The starting design is an 89-residue, three-helix minibinder that rests against NinB protein through its first and third helices.

NinB sequence: MIFDLSNPTMKQRAIRRIKHLFEKNAKIEVLEKKKNRTYSQNNYLHLILSQYALEYGDTLAEIKLEHFKKKVNPDIFKTTHVNFVTGEEREDWRSSANLNTEEFSLATERFRNYSAQTLGLYLPEPKDLIHLEEIKNKIEEHENQIYL

Starting binder sequence: SKEEIENLEDQVYFAVDILESLLDEAVQKPPEDRKEYKEIAEELGKYMEGKWEEVKKKFGDKISKEDKELIDFGIFLIKHYVKEIKKMQ

Backbone model:
């Protein structure tokens, strides 16, 4: 079974299907048609955006949409959604999960430069696993610091 | 078994991709349309975290250090995405 995850209805069906199969302890094989990113790419993007959000003072969701996509990488992420019934157009923004390796490298390089310019925050490159682990620990500590 | 641990690892990182996509989609929706995204994210996160705890109990020290680190990191990403999705208005 193949789900087109760019379709919101198909995405929700895929999620419910996967949860159902997990609950049954079914033997499943899940294949992305092409994996466009490695393990370190998924970890890397999340960590650098979360670190920027902590420093800037906003949520990851806001940083990802308004800074990473709209301000820094509009050429990579901006799309146009067309309503099939009315023909009306609206702007839409690609999922980061759909980037290929070249798009990912370019988008994240631009964001590292943006972070240095706006906050003086020097985010690590993807291969700096020691620095990335430090960022992970800092995020965890922040989330454990509760109540104010 | 080794195959069972590798299958869980694949499931964890597939769940990370799903949650990343849910966040990207939900943030573009008005607040009144986000409830289902939050519910799905919470259910998926609870399931994956519970599954990892079951596997840790079943296999204990038989899980290699590398596999444990990879799965632990994936679970961290899952939990953080779930929190971020739930924090949206």
């Amino acid at each position: 079974m193949i789900f087109d995850l760019s379709n919101p209805t198909m995405k929700q069906r895929a999620i419910r299907r996967i949860k159902h199969l997990f609950e049954k302890n079914a033997k499943i094989e899940v294949l992305e048609k092409k994996k466009n990113r490695t393990y370190s790419q998924n970890n890397y993007l999340h960590l650098i955006l979360s670190q920027y959000a902590l420093e800037y003072g906003d949520t990851l969701a806001e940083i990802k949409l308004e800074h990473f996509k709209k301000k820094v990488n509009p050429d990579i992420f901006k799309t146009t959604h067309v309503n099939f019934v009315t023909g009306e157009e609206r702007e839409d923004w690609r999922s980061s999960a759909n980037l290929n390796t070249e798009e990912f490298s370019l988008a994240t390089e631009r964001f590292r430069n943006y972070s240095a310019q706006t906050l003086g925050l020097y985010l690590p490159e993807p291969k700096d696993l020691i620095h990335l682990e430090e960022i992970k620990n800092k995020i965890e500590e922040h989330e454990n610091q509760i109540y104010l | 078994s080794k195959e069972e641990i590798e299958n869980l690892e694949d499931q964890v990182y597939f769940a990370v991709d799903i949650l990343e996509s849910l966040l990207d989609e939900a943030v573009q929706k008005p607040p009144e349309d986000r409830k289902e995204y939050k519910e799905i994210a919470e259910e998926l996160g609870k399931y994956m975290e519970g599954k990892w705890e079951e596997v840790k109990k079943k296999f204990g020290d038989k899980i290699s250090k590398e596999d444990k680190e990879l799965i632990d990191f994936g679970i961290f990403l899952i939990k953080h995405y779930v929190k971020e999705i739930k924090k949206m208005q």

On helix 1, binder E20 and D24 face a basic patch formed by target R37, K64 and K69, while binder L23 and V27 lie against target L60, A61 and L65. Helix 3 lays F73, F76, L77 and H80 across the target surface around N43, H46 and I139. All structures and binding effects here are computed estimates that still need experimental confirmation.

The first design carries Q28V. Binder Q28, on helix 1, leans on target W93 and hydrogen-bonds to its backbone. There is reason to expect that Q28V makes binding weaker, so the starting design stays. The variant cannot be placed reliably on the target, but valine's side chain cannot hydrogen-bond, which may account for the loss.

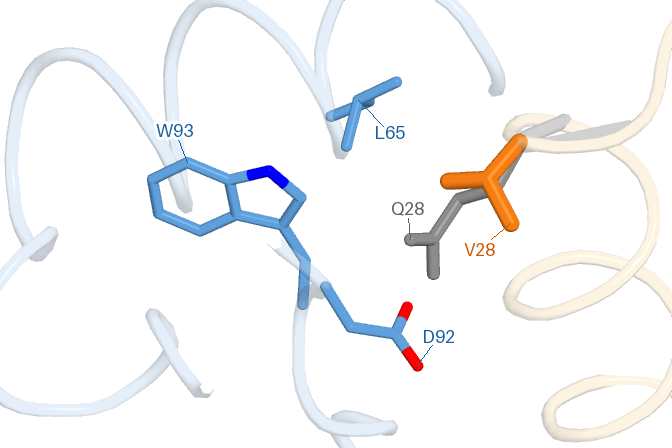
Q28V laid onto the earlier design's pose, with the old side chain gray, the new one orange, and target L65, D92 and W93 blue. Each close-up shows one of several predicted models, with close polar atoms joined by dashes; the text follows the consensus of the predictions, so the two can differ.

E9K reverses the charge of a helix 1 residue that has no consistent contact with NinB. Applied to the starting design, E9K is predicted to favor binding, and it is carried forward. The lysine only grazes target Y39, but nearby binder D10 gains a salt bridge to target K35, binder Q11 a hydrogen bond to target S6, and binder V16 contact with target N42. The benefit may be indirect, through how this acidic stretch of helix settles.

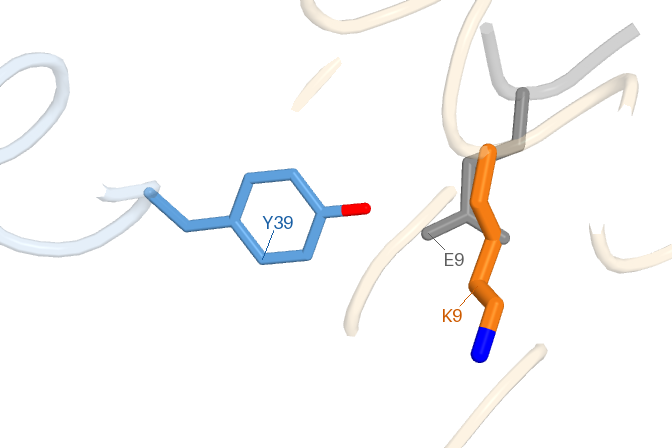
E9K beside target Y39.

L23I changes a helix 1 leucine that rests on target A61. Bottom line on L23I: much poorer predicted binding, and the leucine stays. No dependable model of the complex emerges. Isoleucine branches closer to the backbone, so the position may need leucine's shape as well as its hydrophobicity.

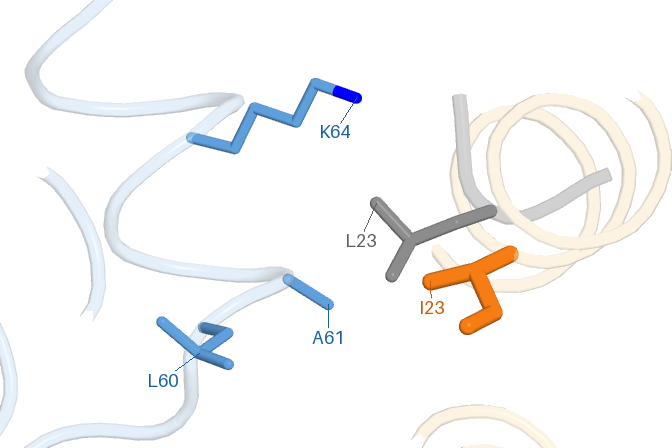
L23I with target L60, A61 and K64.

E20F replaces the helix 1 glutamate that forms salt bridges with target R37 and K64, hydrogen-bonds to S96 and lies against S96 and A97. There is reason to expect that E20F makes binding far weaker, and it is dropped. The variant's placement is uncertain, but removing a negative charge from between basic side chains is a likely cost.

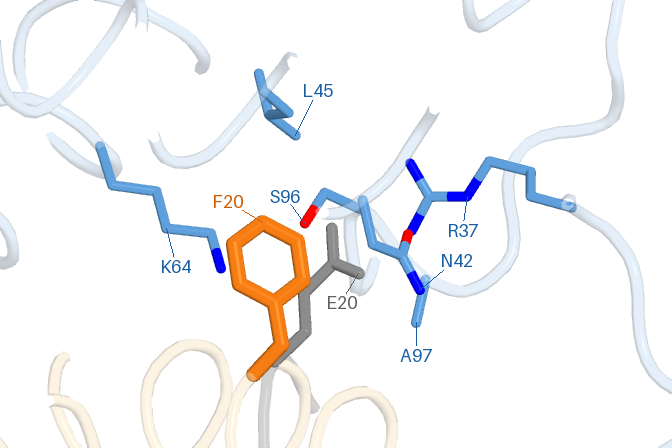
E20F among target R37, K64, S96 and A97.

E84D shortens a helix 3 glutamate that touches target L60, hydrogen-bonds to its backbone and sits near the like charge of target E143. Applied to the best design so far, E84D is predicted to disfavor binding and is not kept. Aspartate still touches target L60 but loses the hydrogen bond, probably for lack of reach. Binder Q11 also loses its bond to target S6, and binder I18 its contact with target M10.

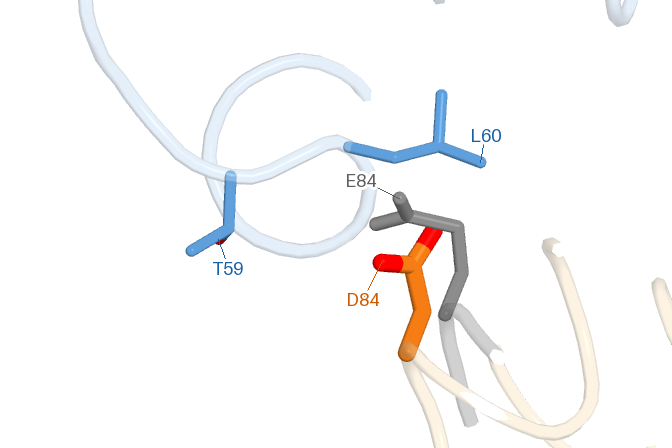
E84D beside target T59 and L60.

L77V trims a helix 3 leucine seated on target N43 and H46. Bottom line on L77V: greatly improved predicted binding, so it joins E9K. Valine keeps the same partners. On helix 1, binder Y13 gains contact with target K35 and hydrogen bonds to the backbone of N36 and R37, while binder F14 leaves target D4 and binder K83 leaves target Y147. The smaller side chain may let the whole binder seat more favorably.

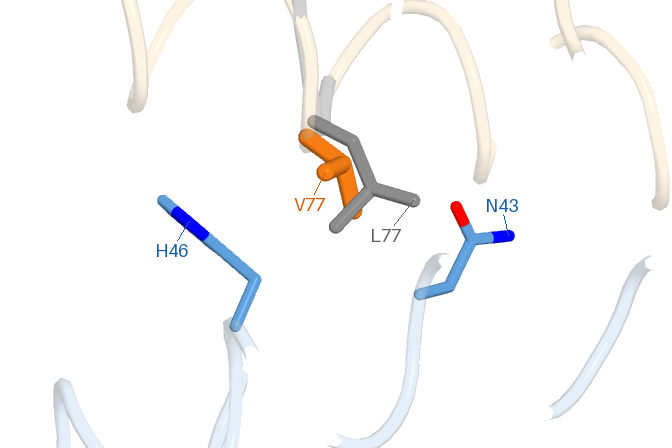
L77V with target N43 and H46.

H80K replaces a helix 3 histidine that hydrogen-bonds to target H46 and nestles against H46, I139 and E143. There is reason to expect that H80K makes binding much weaker, and the histidine stays. Lysine forms a salt bridge with target E143 but gives up the H46 hydrogen bond and the I139 contact, and binder L23 comes off target L60 and A61. The new charge pair apparently cannot replace the fit of the ring.

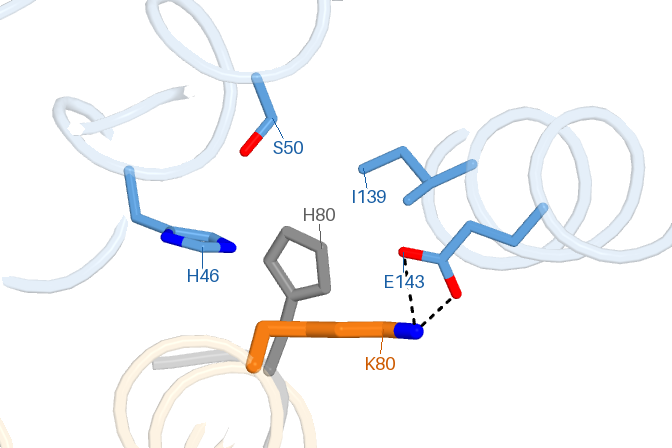
H80K among target H46, S50, I139 and E143.

E20K reverses the charge of the binder glutamate that pairs with target R37 and K64 and now hydrogen-bonds to the A97 backbone as well as S96. Applied to the best design so far, E20K is expected to disfavor binding and is set aside. Lysine finds hydrogen bonds to target N42, but the salt bridges are gone and its charge sits near target R37, which probably repels it.

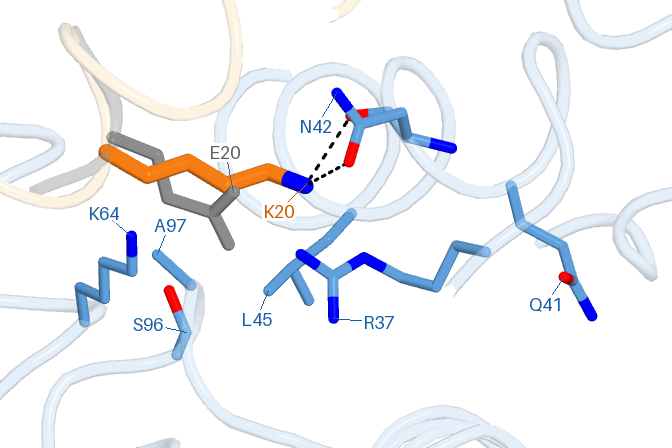
E20K among target R37, N42, K64 and A97.

E20F is next made on the design that includes L77V, where the glutamate engages target R37, K64, S96 and A97. Bottom line on E20F here: far poorer computed binding, and it is not kept. The ring lies against target N42, L45, S96 and A97, but that packing seems a poor exchange for the glutamate's salt bridges and hydrogen bonds.

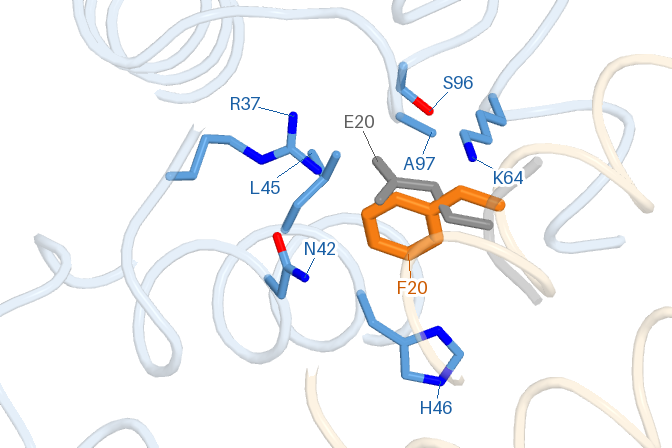
E20F with target R37, N42, L45, K64, S96 and A97.

D10E lengthens a helix 1 aspartate that forms a salt bridge with target K35. There is reason to expect that D10E makes binding neither stronger nor weaker, so the aspartate remains. Glutamate touches target K35 without forming the salt bridge, which suggests that this charge pair contributes little.

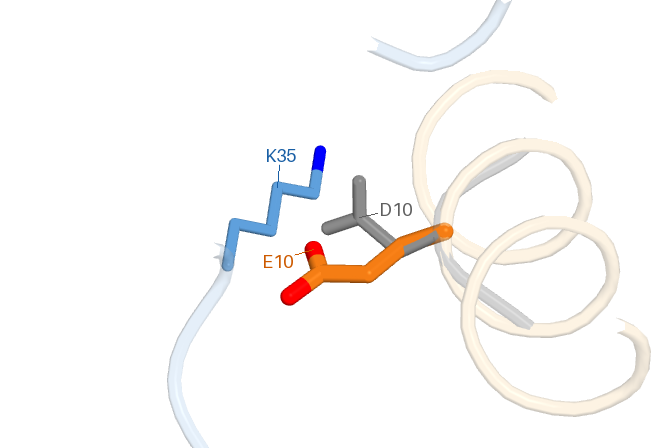
D10E beside target K35.

I71W puts a large aromatic ring in place of a helix 3 isoleucine that only brushes target Y39. Applied to the best design so far, I71W is modelled as binding-neutral and is not carried forward. Tryptophan finds no lasting partner, though binder K9 gains a backbone hydrogen bond to target Y39 and binder D17 meets target K33. The position is probably too peripheral to matter much.

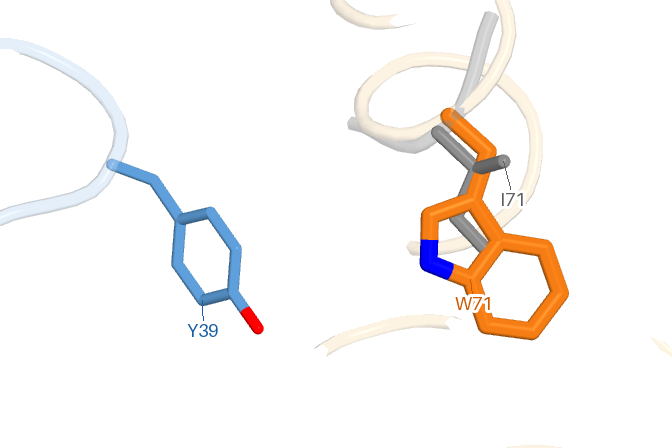
I71W with target Y39.

F76Y adds a hydroxyl to the helix 3 ring that lies across target K136, I139 and E140. Bottom line on F76Y: poorer predicted binding, and the phenylalanine stays. Tyrosine keeps target K136 and E140 but loses I139. Accommodating the hydroxyl may pull the ring off its most hydrophobic partner.

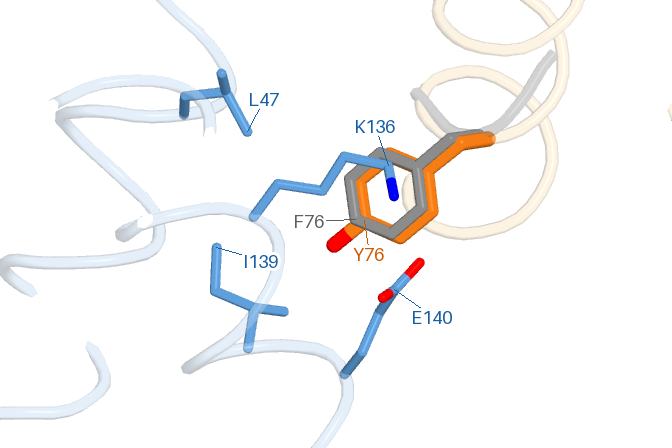
F76Y with target L47, K136, I139 and E140.

D24E extends the helix 1 aspartate that forms salt bridges with target K64 and K69 and hydrogen bonds with S95 and S96. There is reason to expect that D24E makes binding weaker, and it is dropped. The salt bridges survive, but contact with target S95 disappears, as does the bond from binder E20 to target S96. With the charge unchanged, the extra length is the likely disturbance to this network.

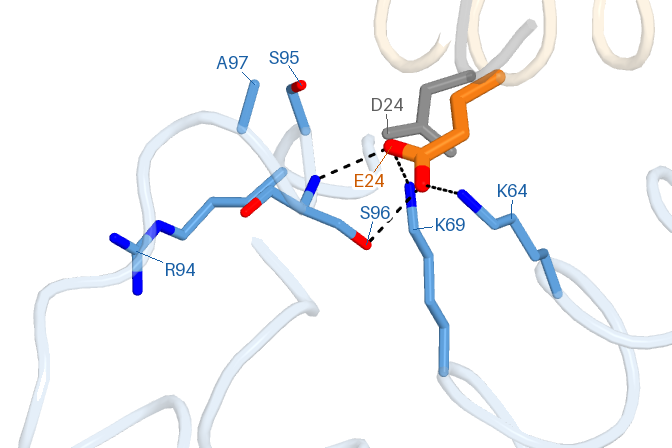
D24E among target K64, K69, S95 and S96.

E20L puts an aliphatic side chain where the binder's glutamate bridges target R37 and K64 and bonds to S96 and A97. Applied to the best design so far, E20L is predicted to disfavor binding strongly, so the glutamate stays. Leucine makes only glancing contacts, and binder D17, Q28 and E84 also lose interactions. As with phenylalanine and lysine, the likely problem is the missing carboxylate in a basic, polar site.

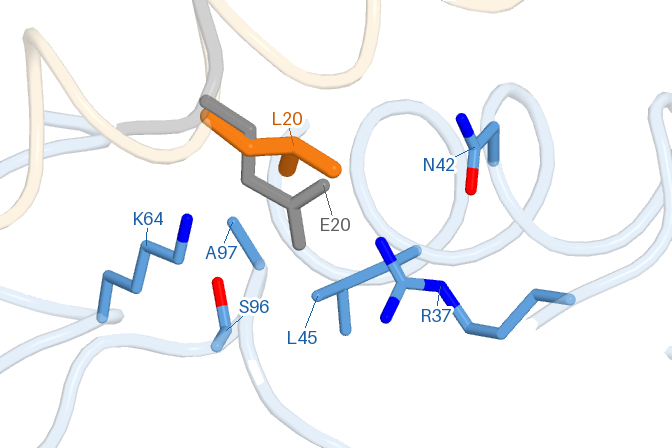
E20L among target R37, N42, L45, K64, S96 and A97.

I18L moves the branch point of a helix 1 side chain that touches target I2, D4 and M10. Bottom line on I18L: predicted binding essentially unaffected, and the isoleucine remains. Leucine keeps target I2 and M10. Binder helix 2 gains contacts near the target's N-terminus while helix 1 loses some, and these shifts may cancel.

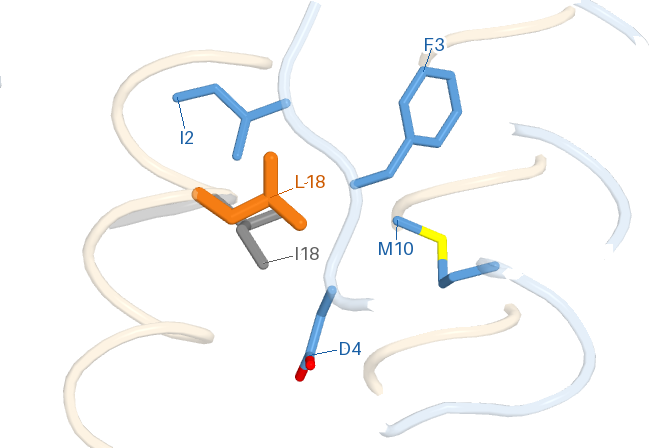
I18L with target I2, F3, D4 and M10.

F14A removes a helix 1 ring that lies along target K33, K34 and K35. There is reason to expect that F14A leaves binding about the same, and it is not adopted. Alanine touches target D4 instead and binder I40 gains target M10, while binder D10, Q11 and Y13 lose polar interactions. The contacts do not explain why these losses cost so little.

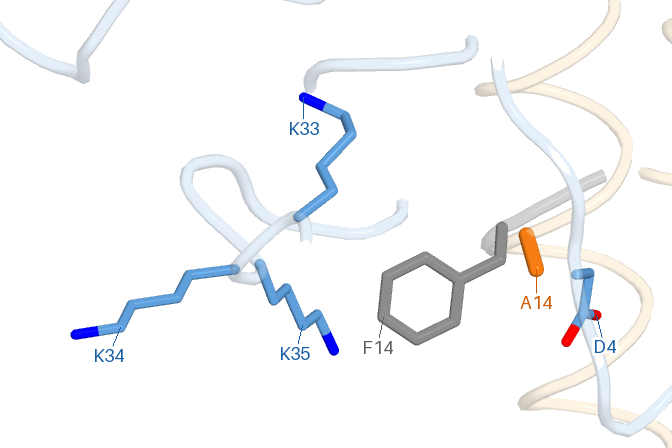
F14A with target D4, K33, K34 and K35.

D17L replaces a helix 1 aspartate that forms a salt bridge with target R37 and a hydrogen bond with N42. Applied to the best design so far, D17L is predicted to favor binding, and it is kept. Leucine trades those polar bonds for packing against target K33 and A97. Since binder E20 already pairs with target R37, covering nonpolar surface here may be worth more than burying another acid.

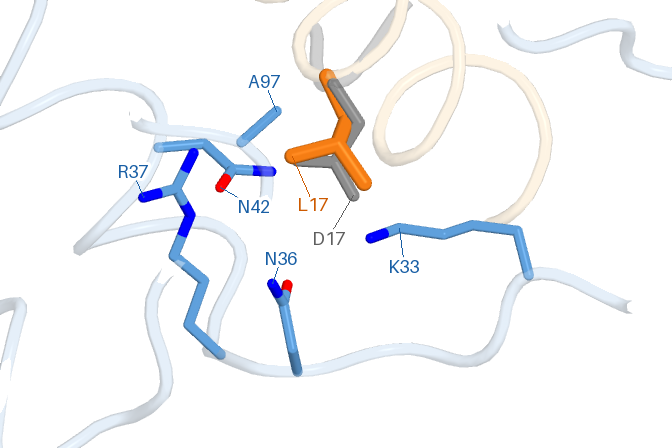
D17L among target K33, R37, N42 and A97.

The best design overall combines E9K, L77V and D17L, and its predicted binding is far better than that of the starting design. Its interface is modelled with confidence and includes helix 2, where binder E36, E39 and E43 pair with target R13, and binder Y37, I40 and L44 cover target M1 and M10.

Final binder sequence: SKEEIENLKDQVYFAVLILESLLDEAVQKPPEDRKEYKEIAEELGKYMEGKWEEVKKKFGDKISKEDKELIDFGIFVIKHYVKEIKKMQ

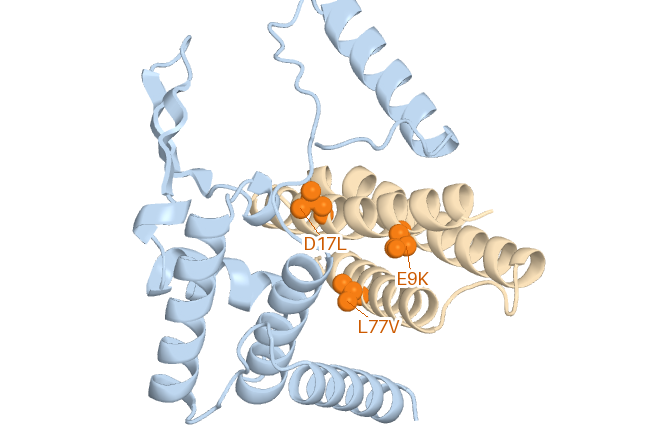
The final complex, with NinB pale blue, the binder pale orange, and the side chains changed by E9K, D17L and L77V as orange spheres.

Against NinB, the predictions favor a binder anchored by well-placed acids on helix 1: E20 between target R37 and K64, and the shorter D24 against target K64, K69, S95 and S96. Around them, they favor leucine at binder positions 17 and 23, and a glutamine at 28 that can bond to the backbone of target W93. On helix 3 they favor phenylalanine at 76 against target I139, a compact valine at 77, histidine at 80 against target H46, and a glutamate at 84 long enough to reach the backbone of target L60. Lysine is preferred to glutamate at binder position 9, while positions 10, 14, 18 and 71 each tolerate the mutation tried.

The predictions argue most strongly against a hydrophobic residue at binder position 20, isoleucine at 23 and lysine at 80, and also against lysine at 20 and valine at 28. Conservative swaps deserve caution too: D24E, F76Y and E84D all lower predicted binding, which suggests that this surface selects for side-chain length and shape as well as charge.